Side-chain replacements in a nanobody against a Geomicrobium WYL domain-containing protein

The target is a WYL domain-containing protein from Geomicrobium, possibly a single domain of it.

Target sequence: MIGYVLQHSLSSGKPVSIIYEAKDGILSQRRVTVRRMDENTALVWCHYKRAVRTLKIANILSAEKQKEYA

Starting nanobody, numbered sequentially along the chain: DVQLVESGGGLVQPGGSLRLSCAASGRTISTDTMGWFRQAPGKEREFVVAINWEGTTFDAVSLEGRFTISRDNAKNTVYLQINSLRPEDTAVYYCASMRDLDGGDSDEDNLMSYWGQGTLVTVSS

Folding the sequences together gives this model.
Amino acid sequence: MIGYVLQHSLSSGKPVSIIYEAKDGILSQRRVTVRRMDENTALVWCHYKRAVRTLKIANILSAEKQKEYA
Amino acid sequence: DVQLVESGGGLVQPGGSLRLSCAASGRTISTDTMGWFRQAPGKEREFVVAINWEGTTFDAVSLEGRFTISRDNAKNTVYLQINSLRPEDTAVYYCASMRDLDGGDSDEDNLMSYWGQGTLVTVSS
């Protein structure tokens, strides 16, 4: 399910929201657009930092598509 | 000081329902992503569900929609509705506050997650 949402972002270029657990157990909610991915990692554009990050997919706890009309 | 205080845990029968509350103080949570986690005896802490400030909900893949999060910003409180309780849902349930950050690993100095003390849910067999 998470992989499906990430793949949707990759193919559509649309942002998605994720819950991410970083080192030391620090949690964040991020808005990202997936640029590339493989089975273990995703190269994403982080919208608030305006930076590219490589995230471990195993550390993504949840992913949701953004609602376009909310 | 930021405090998250969970309540509503207890002993319930399988198939029952329970609503947990998480009251926050020291911080207005209306702009946070709030979440629920659980830890069963002998297991690692597990993500359950979260809700962000826009109302987007985030569900753990394995929990099949039995867990519903909601928030009441006027009361600075989030809720977890648990339906169709099963013995494997027995755990300590924790509320957590997550900042809605684009944060990366490089901003560690100011990143914080806040956790409650937990409330025990026991589902009898």

All structures and binding outcomes below come from computation, and none has been measured.

The first mutant, F58V+M98F, has lower predicted affinity than the starting nanobody, which remains the parent sequence. In the parent, F58 of CDR2 lies against target residues S17, I18, I19, Q29, S62 and E64, while M98 of CDR3 rests on the target's I19 and L27. Valine shrinks a broad aromatic contact, and phenylalanine puts a rigid ring in place of a flexible chain. The mutant cannot be placed reliably on the target, and either replacement could be responsible.

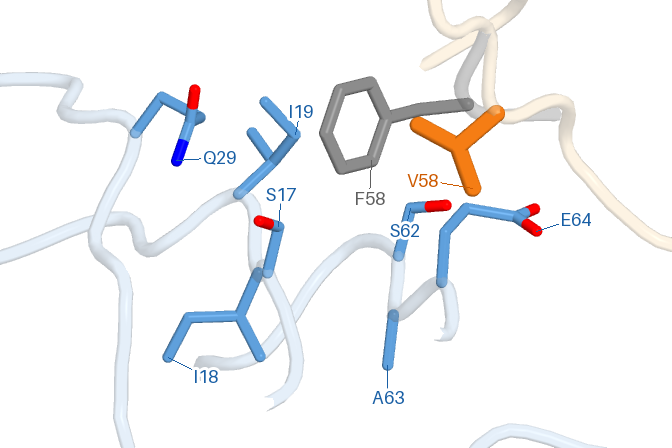
F58V laid onto the earlier design's pose near target I19, Q29 and S62, with the old side chain gray, the new one orange and target residues blue. The close-ups each come from a single predicted structure, whose polar contacts are dashed; some don't hold up in repeat predictions, and the text doesn't count them.

With F58Y+S106A, predicted affinity is lower, and the binding position is uncertain. The nanobody's S106, in CDR3, has no lasting target contact to lose. Tyrosine keeps the ring at 58 but adds a hydroxyl, which may lack room or a hydrogen-bond partner there. An effect of alanine on the loop is also possible.

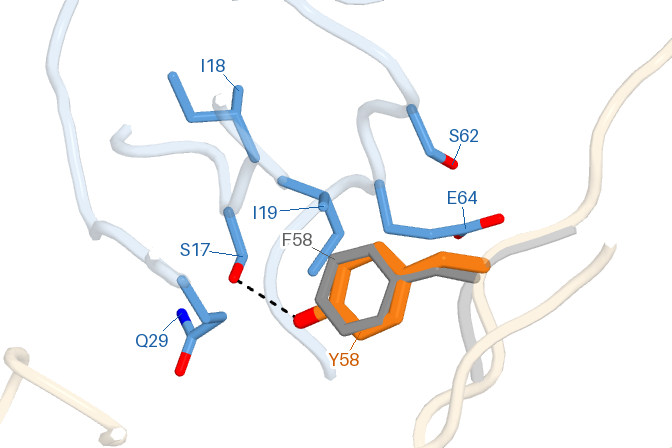
F58Y with target S17, I18, I19, Q29, S62 and E64.

F58Y+E108D also lowers predicted affinity and yields no dependable model of the complex. E108 of CDR3 makes no consistent target contact in the parent, and aspartate preserves its charge. Tyrosine has now appeared with two different, mild companions, which casts suspicion on it, although it has not been tested alone.

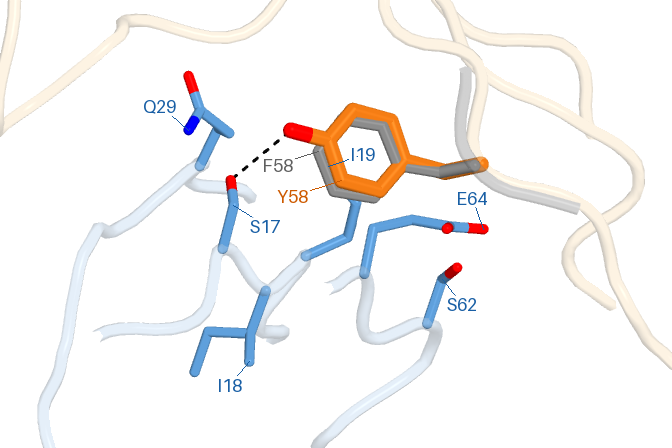
F58Y among target residues including I19, Q29 and E64.

G104N leaves predicted affinity about the same. Neither glycine nor asparagine at this CDR3 position holds a contact with the target, so the added amide seems to be tolerated without finding a partner. Elsewhere, the nanobody's A50 comes to rest on target I19, with no evident benefit. The parent sequence is kept.

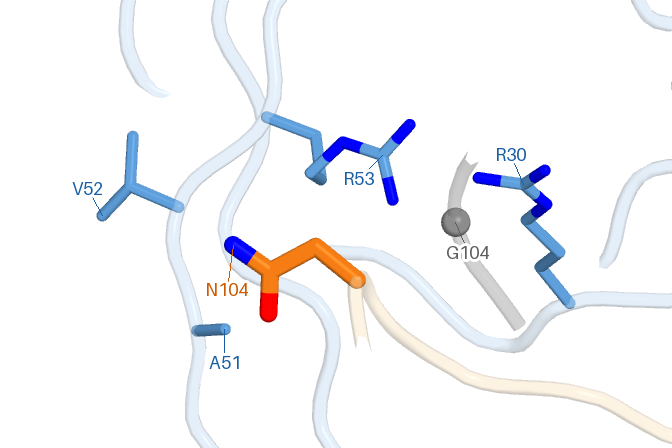
G104N with target R30, A51, V52 and R53.

For D105P, predicted affinity is again essentially unchanged. The CDR3 aspartate has no persistent contact, the proline only grazes target Y48, and the nanobody's framework residue V61 loses its contact with target M1. The loop appears to accept both a lost charge and a stiffer backbone here, but the replacement is not carried forward.

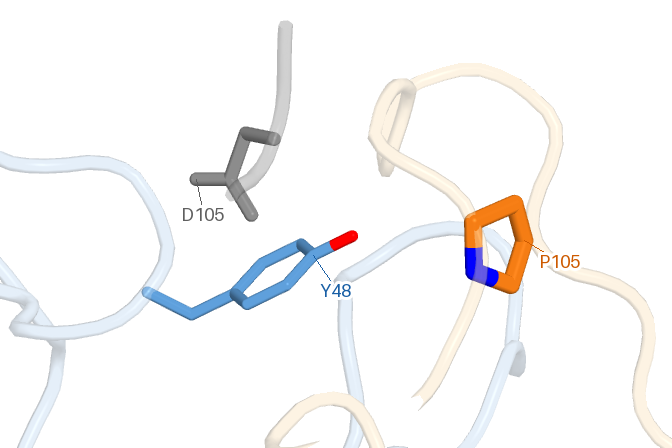
D105P near target Y48, with the old binder laid onto the new pose.

M98Q on its own gives lower predicted affinity. The nanobody's methionine covers target I19 and L27, both hydrophobic, whereas the glutamine mutant has no reliable placement. The two side chains are similar in length, so the likely problem is polarity: an amide gives up hydrogen bonds to water, and these target side chains cannot replace them.

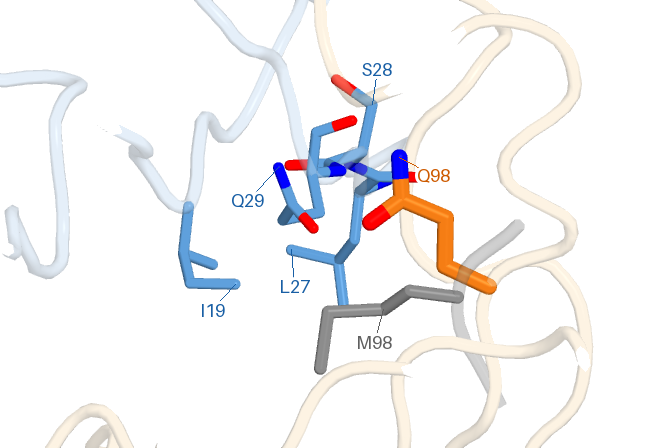
M98Q laid onto the earlier design's pose, with target I19, L27, S28 and Q29.

Predicted affinity is much higher with L111F. Leucine at this CDR3 position leans on target I26, while phenylalanine lies against target S28, R30 and K49. An aromatic face suits the long aliphatic stems of arginine and lysine and can attract their positive charges, which may explain the gain. The rest of the interface adjusts too: the nanobody's T33 gains a hydrogen bond to target Q29, its F47 and A50 meet target I19, and its L101 gives up a backbone hydrogen bond with Q29. This mutant becomes the parent sequence.

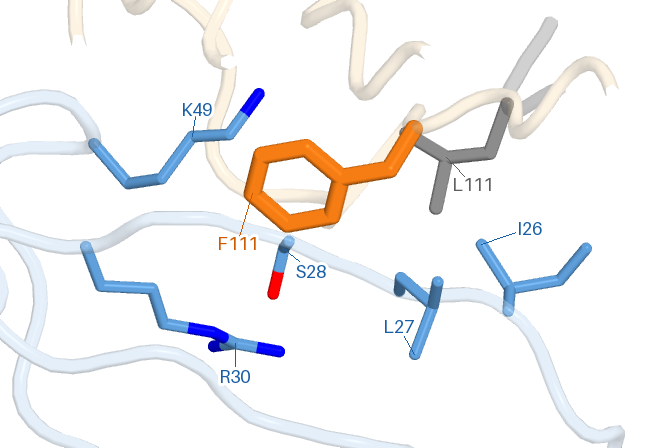
L111F with target I26, L27, S28, R30 and K49.

On that parent, T56E+S113N yields much higher predicted affinity. In CDR2, T56 rests against target E64, whereas E56 forms a hydrogen bond to target S17 and a salt bridge with target R31, plausibly helped by its greater reach and negative charge. In CDR3, N113 keeps the serine's hydrogen bond to the backbone of target L27 and adds packing against that residue. The nanobody's W53 loses its contact with target Q29. Both replacements add interactions, so the credit cannot be divided, and both join L111F in the new parent sequence.

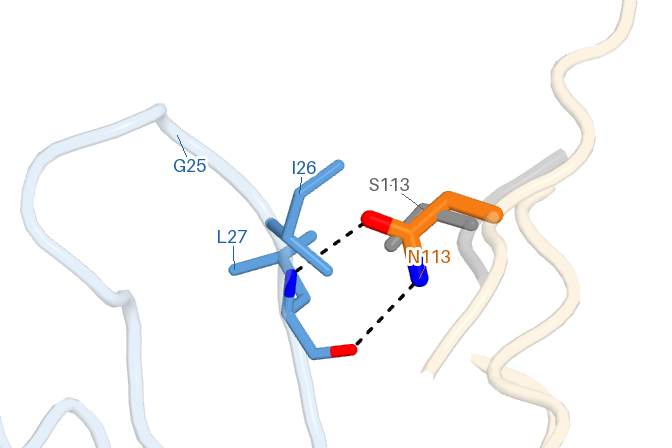
S113N with target G25, I26 and L27.

E108S+N113D has much lower predicted affinity than this parent, and no trustworthy binding position emerges. In the parent, the nanobody's E108 now hydrogen-bonds to target K49 through its backbone. Serine could keep that bond but removes a negative charge near the lysine. Aspartate at 113 matches asparagine in shape yet cannot donate a side-chain hydrogen bond, which may matter at the backbone of target L27. Either change could account for the drop.

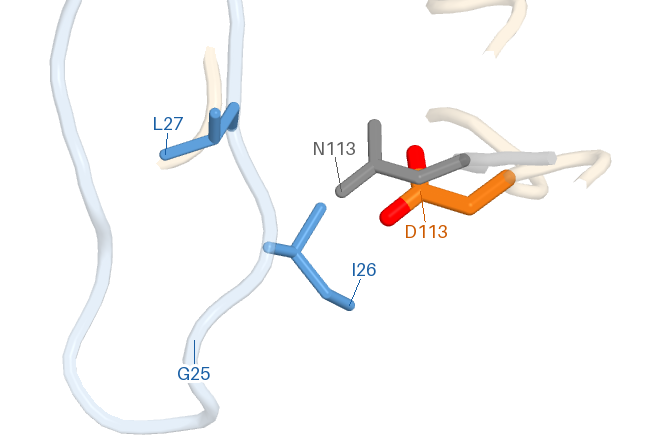
N113D with target G25, I26 and L27.

The mutant F58I+S106P shows much lower predicted affinity, with its placement unresolved. Isoleucine is hydrophobic, but it lacks the flat ring that the nanobody's F58 spreads over the target around I19. Its S106 only brushes target K49, though proline could bend CDR3 away from other contacts. This pair does not separate the two effects.

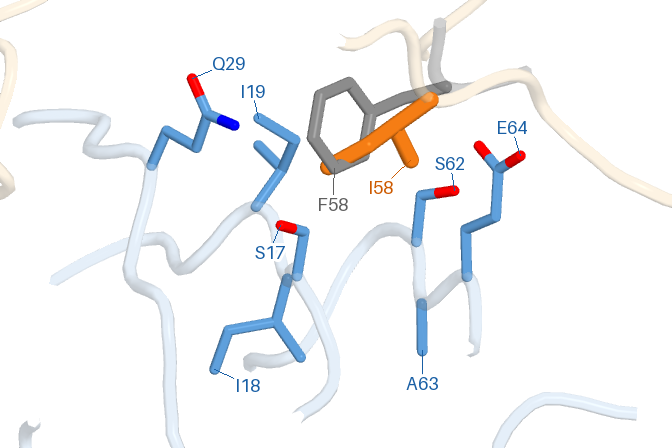
F58I with target residues including S17, I19, Q29 and S62.

Under T57K+F111S, predicted affinity is much lower. Position 57 of CDR2 skims target E64 whether it holds threonine or lysine. Serine at 111, however, loses the ring's packing on target S28, R30 and K49 and only grazes target I26. The nanobody also loses the salt bridge from D100 to target K49, the backbone hydrogen bond from D107 to target R53, and the contact of A50 with target I19, while its D102 settles against K49. Removing the ring is the likelier cause, though T57K may contribute.

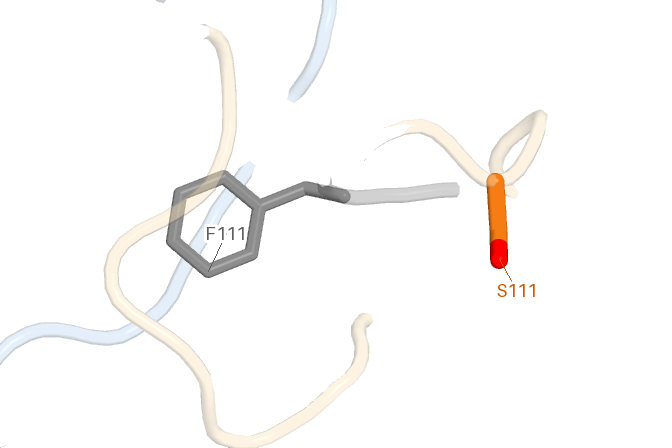
F111S, with the old binder laid onto the new pose and no target residue close enough to draw.

F58I alone makes predicted affinity much lower, and the complex again cannot be modelled with confidence. This replacement is therefore damaging even without S106P. A branched aliphatic side chain probably cannot cover the surface from target S17 and I19 across to S62 and E64. Together with the valine and tyrosine mutants, this suggests a site that fits phenylalanine closely.

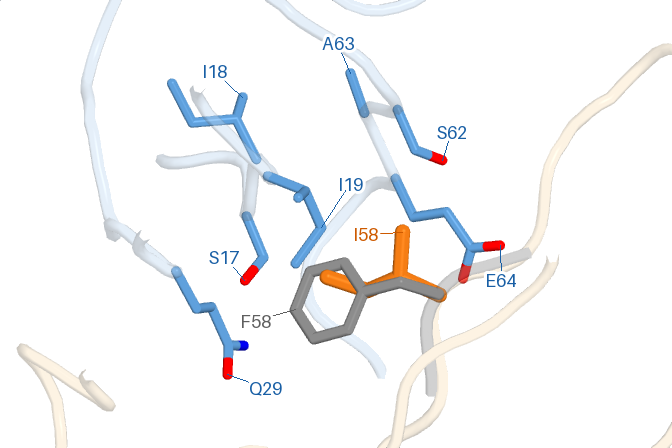
F58I with target S17, I18, I19, Q29, S62, A63 and E64.

Predicted affinity is much lower for A50V. In the parent, this CDR2 alanine sets its methyl group against target I19, which the nanobody's F47, F58 and M98 also touch. The mutant has no dependable placement, so no clash can be confirmed, but valine's extra methyl groups may overfill a snug space.

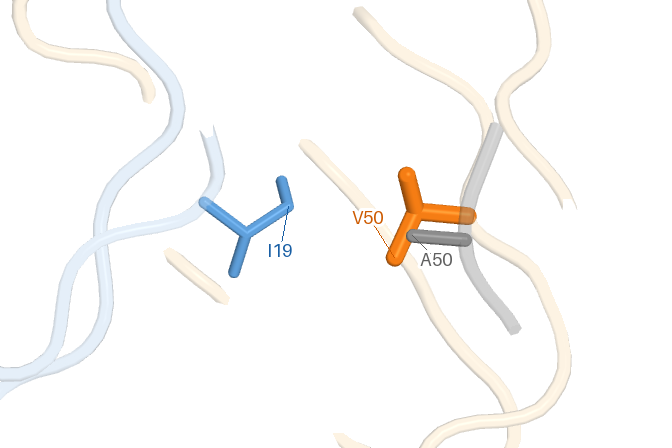
A50V beside target I19.

T33G results in much lower predicted affinity. The CDR1 threonine both rests on target Q29 and hydrogen-bonds to it, while glycine hardly reaches it. The nanobody's N52 also loses its hydrogen bond to Q29, and F58 its packing there. A new contact between the nanobody's M98 and Q29 does not compensate. Threonine seems to hold the glutamine where neighbouring side chains can engage it.

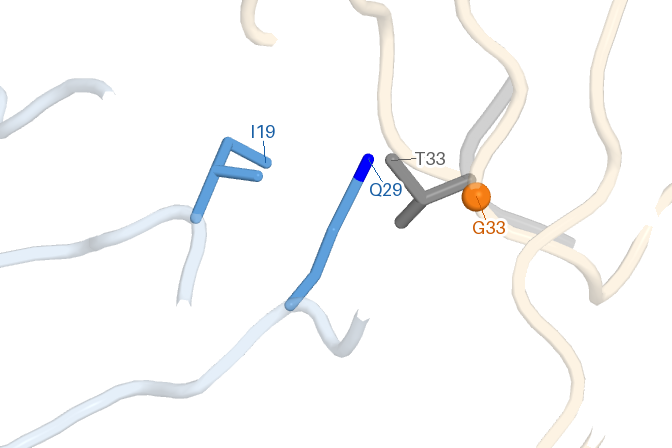
T33G with target I19 and Q29.

With D100N, predicted affinity is much lower. The CDR3 aspartate forms a salt bridge with target K49, whereas the neutral asparagine makes only a glancing contact with target Q29. Hydrogen bonds also disappear between the nanobody's T33 and target Q29, and from the backbones of its D107 and E108 to target R53 and K49, respectively. Since size hardly changes, the charge probably anchors the loop against this basic patch.

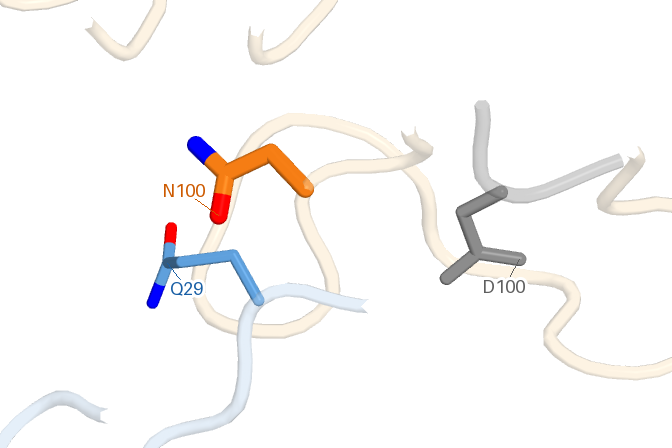
D100N near target Q29, with the old binder laid onto the new pose.

D107E+N113L has much lower predicted affinity and no convincing bound arrangement. The nanobody's D107 binds target R53 through its backbone, a bond glutamate could in principle retain, though a longer side chain may disturb the loop. Leucine at 113 could still rest on target L27, but its side chain cannot hydrogen-bond to that residue's backbone. The cost of each replacement is unknown.

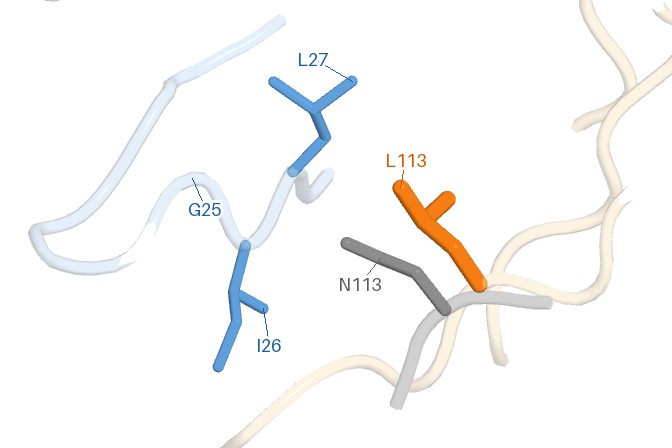
N113L with target G25, I26 and L27.

For M98Y+D107Y, predicted affinity is much lower, and the binding position is again uncertain. Tyrosine at 98 brings a rigid ring and a hydroxyl to where methionine fits against target I19 and L27. At 107 it adds bulk and removes a negative charge near target R53. Either could be harmful, and the parent sequence stands.

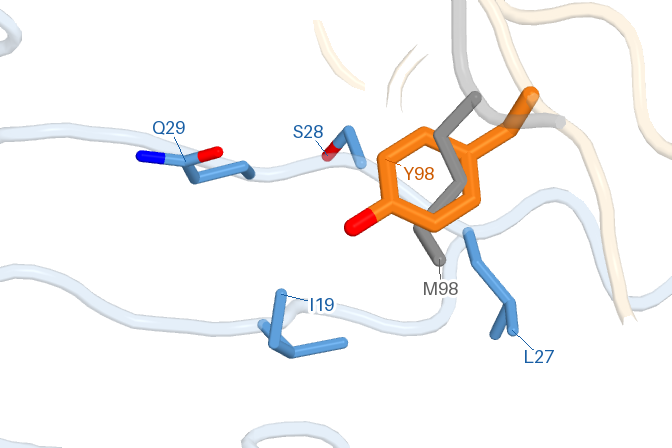
M98Y with target I19, L27, S28 and Q29.

The best design overall carries T56E+L111F+S113N. It has much higher predicted affinity than the starting nanobody, and its interface is modelled with confidence.

Final sequence: DVQLVESGGGLVQPGGSLRLSCAASGRTISTDTMGWFRQAPGKEREFVVAINWEGETFDAVSLEGRFTISRDNAKNTVYLQINSLRPEDTAVYYCASMRDLDGGDSDEDNFMNYWGQGTLVTVSS

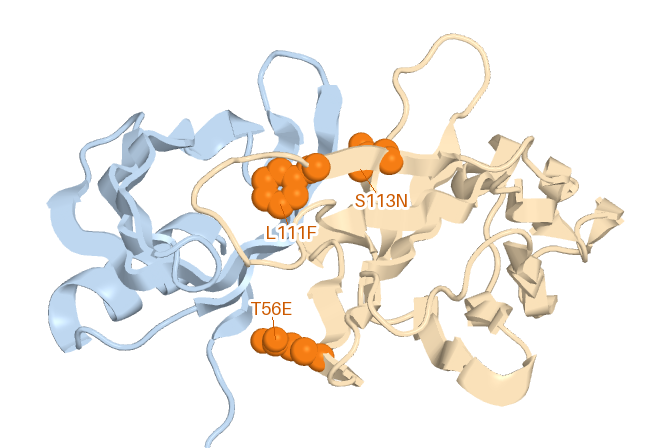
The final complex, with the target pale blue, the binder pale orange and side chains that differ from the start as orange spheres.

Against this target, the predictions favor a closely fitted hydrophobic core around target I19 and L27: phenylalanine at nanobody position 58, a small alanine at 50 and a flexible, nonpolar methionine at 98. The nanobody's F37, F47 and W115 complete that surface, though none was varied. Its T33 and N52 supply hydrogen bonds to target Q29, and asparagine at 113 meets the backbone of target L27.

Along the target's basic surface, the predictions favor an aromatic ring at nanobody position 111, against R30 and K49, supported by acidic side chains. D100 pairs with target K49, E54 and E56 with target R31, and D109 with target R30 and R53, although among these acids only D100 was tested alone. Positions 104 and 105 tolerate the replacements tried without gain. The changes to avoid are a branched side chain at 58, more bulk at 50, polarity at 98, and removal of the side chain at 33 or the charge at 100. Paired mutants also argue, less firmly, against tyrosine at 58, rings at 98, serine at 111, and aspartate or leucine at 113.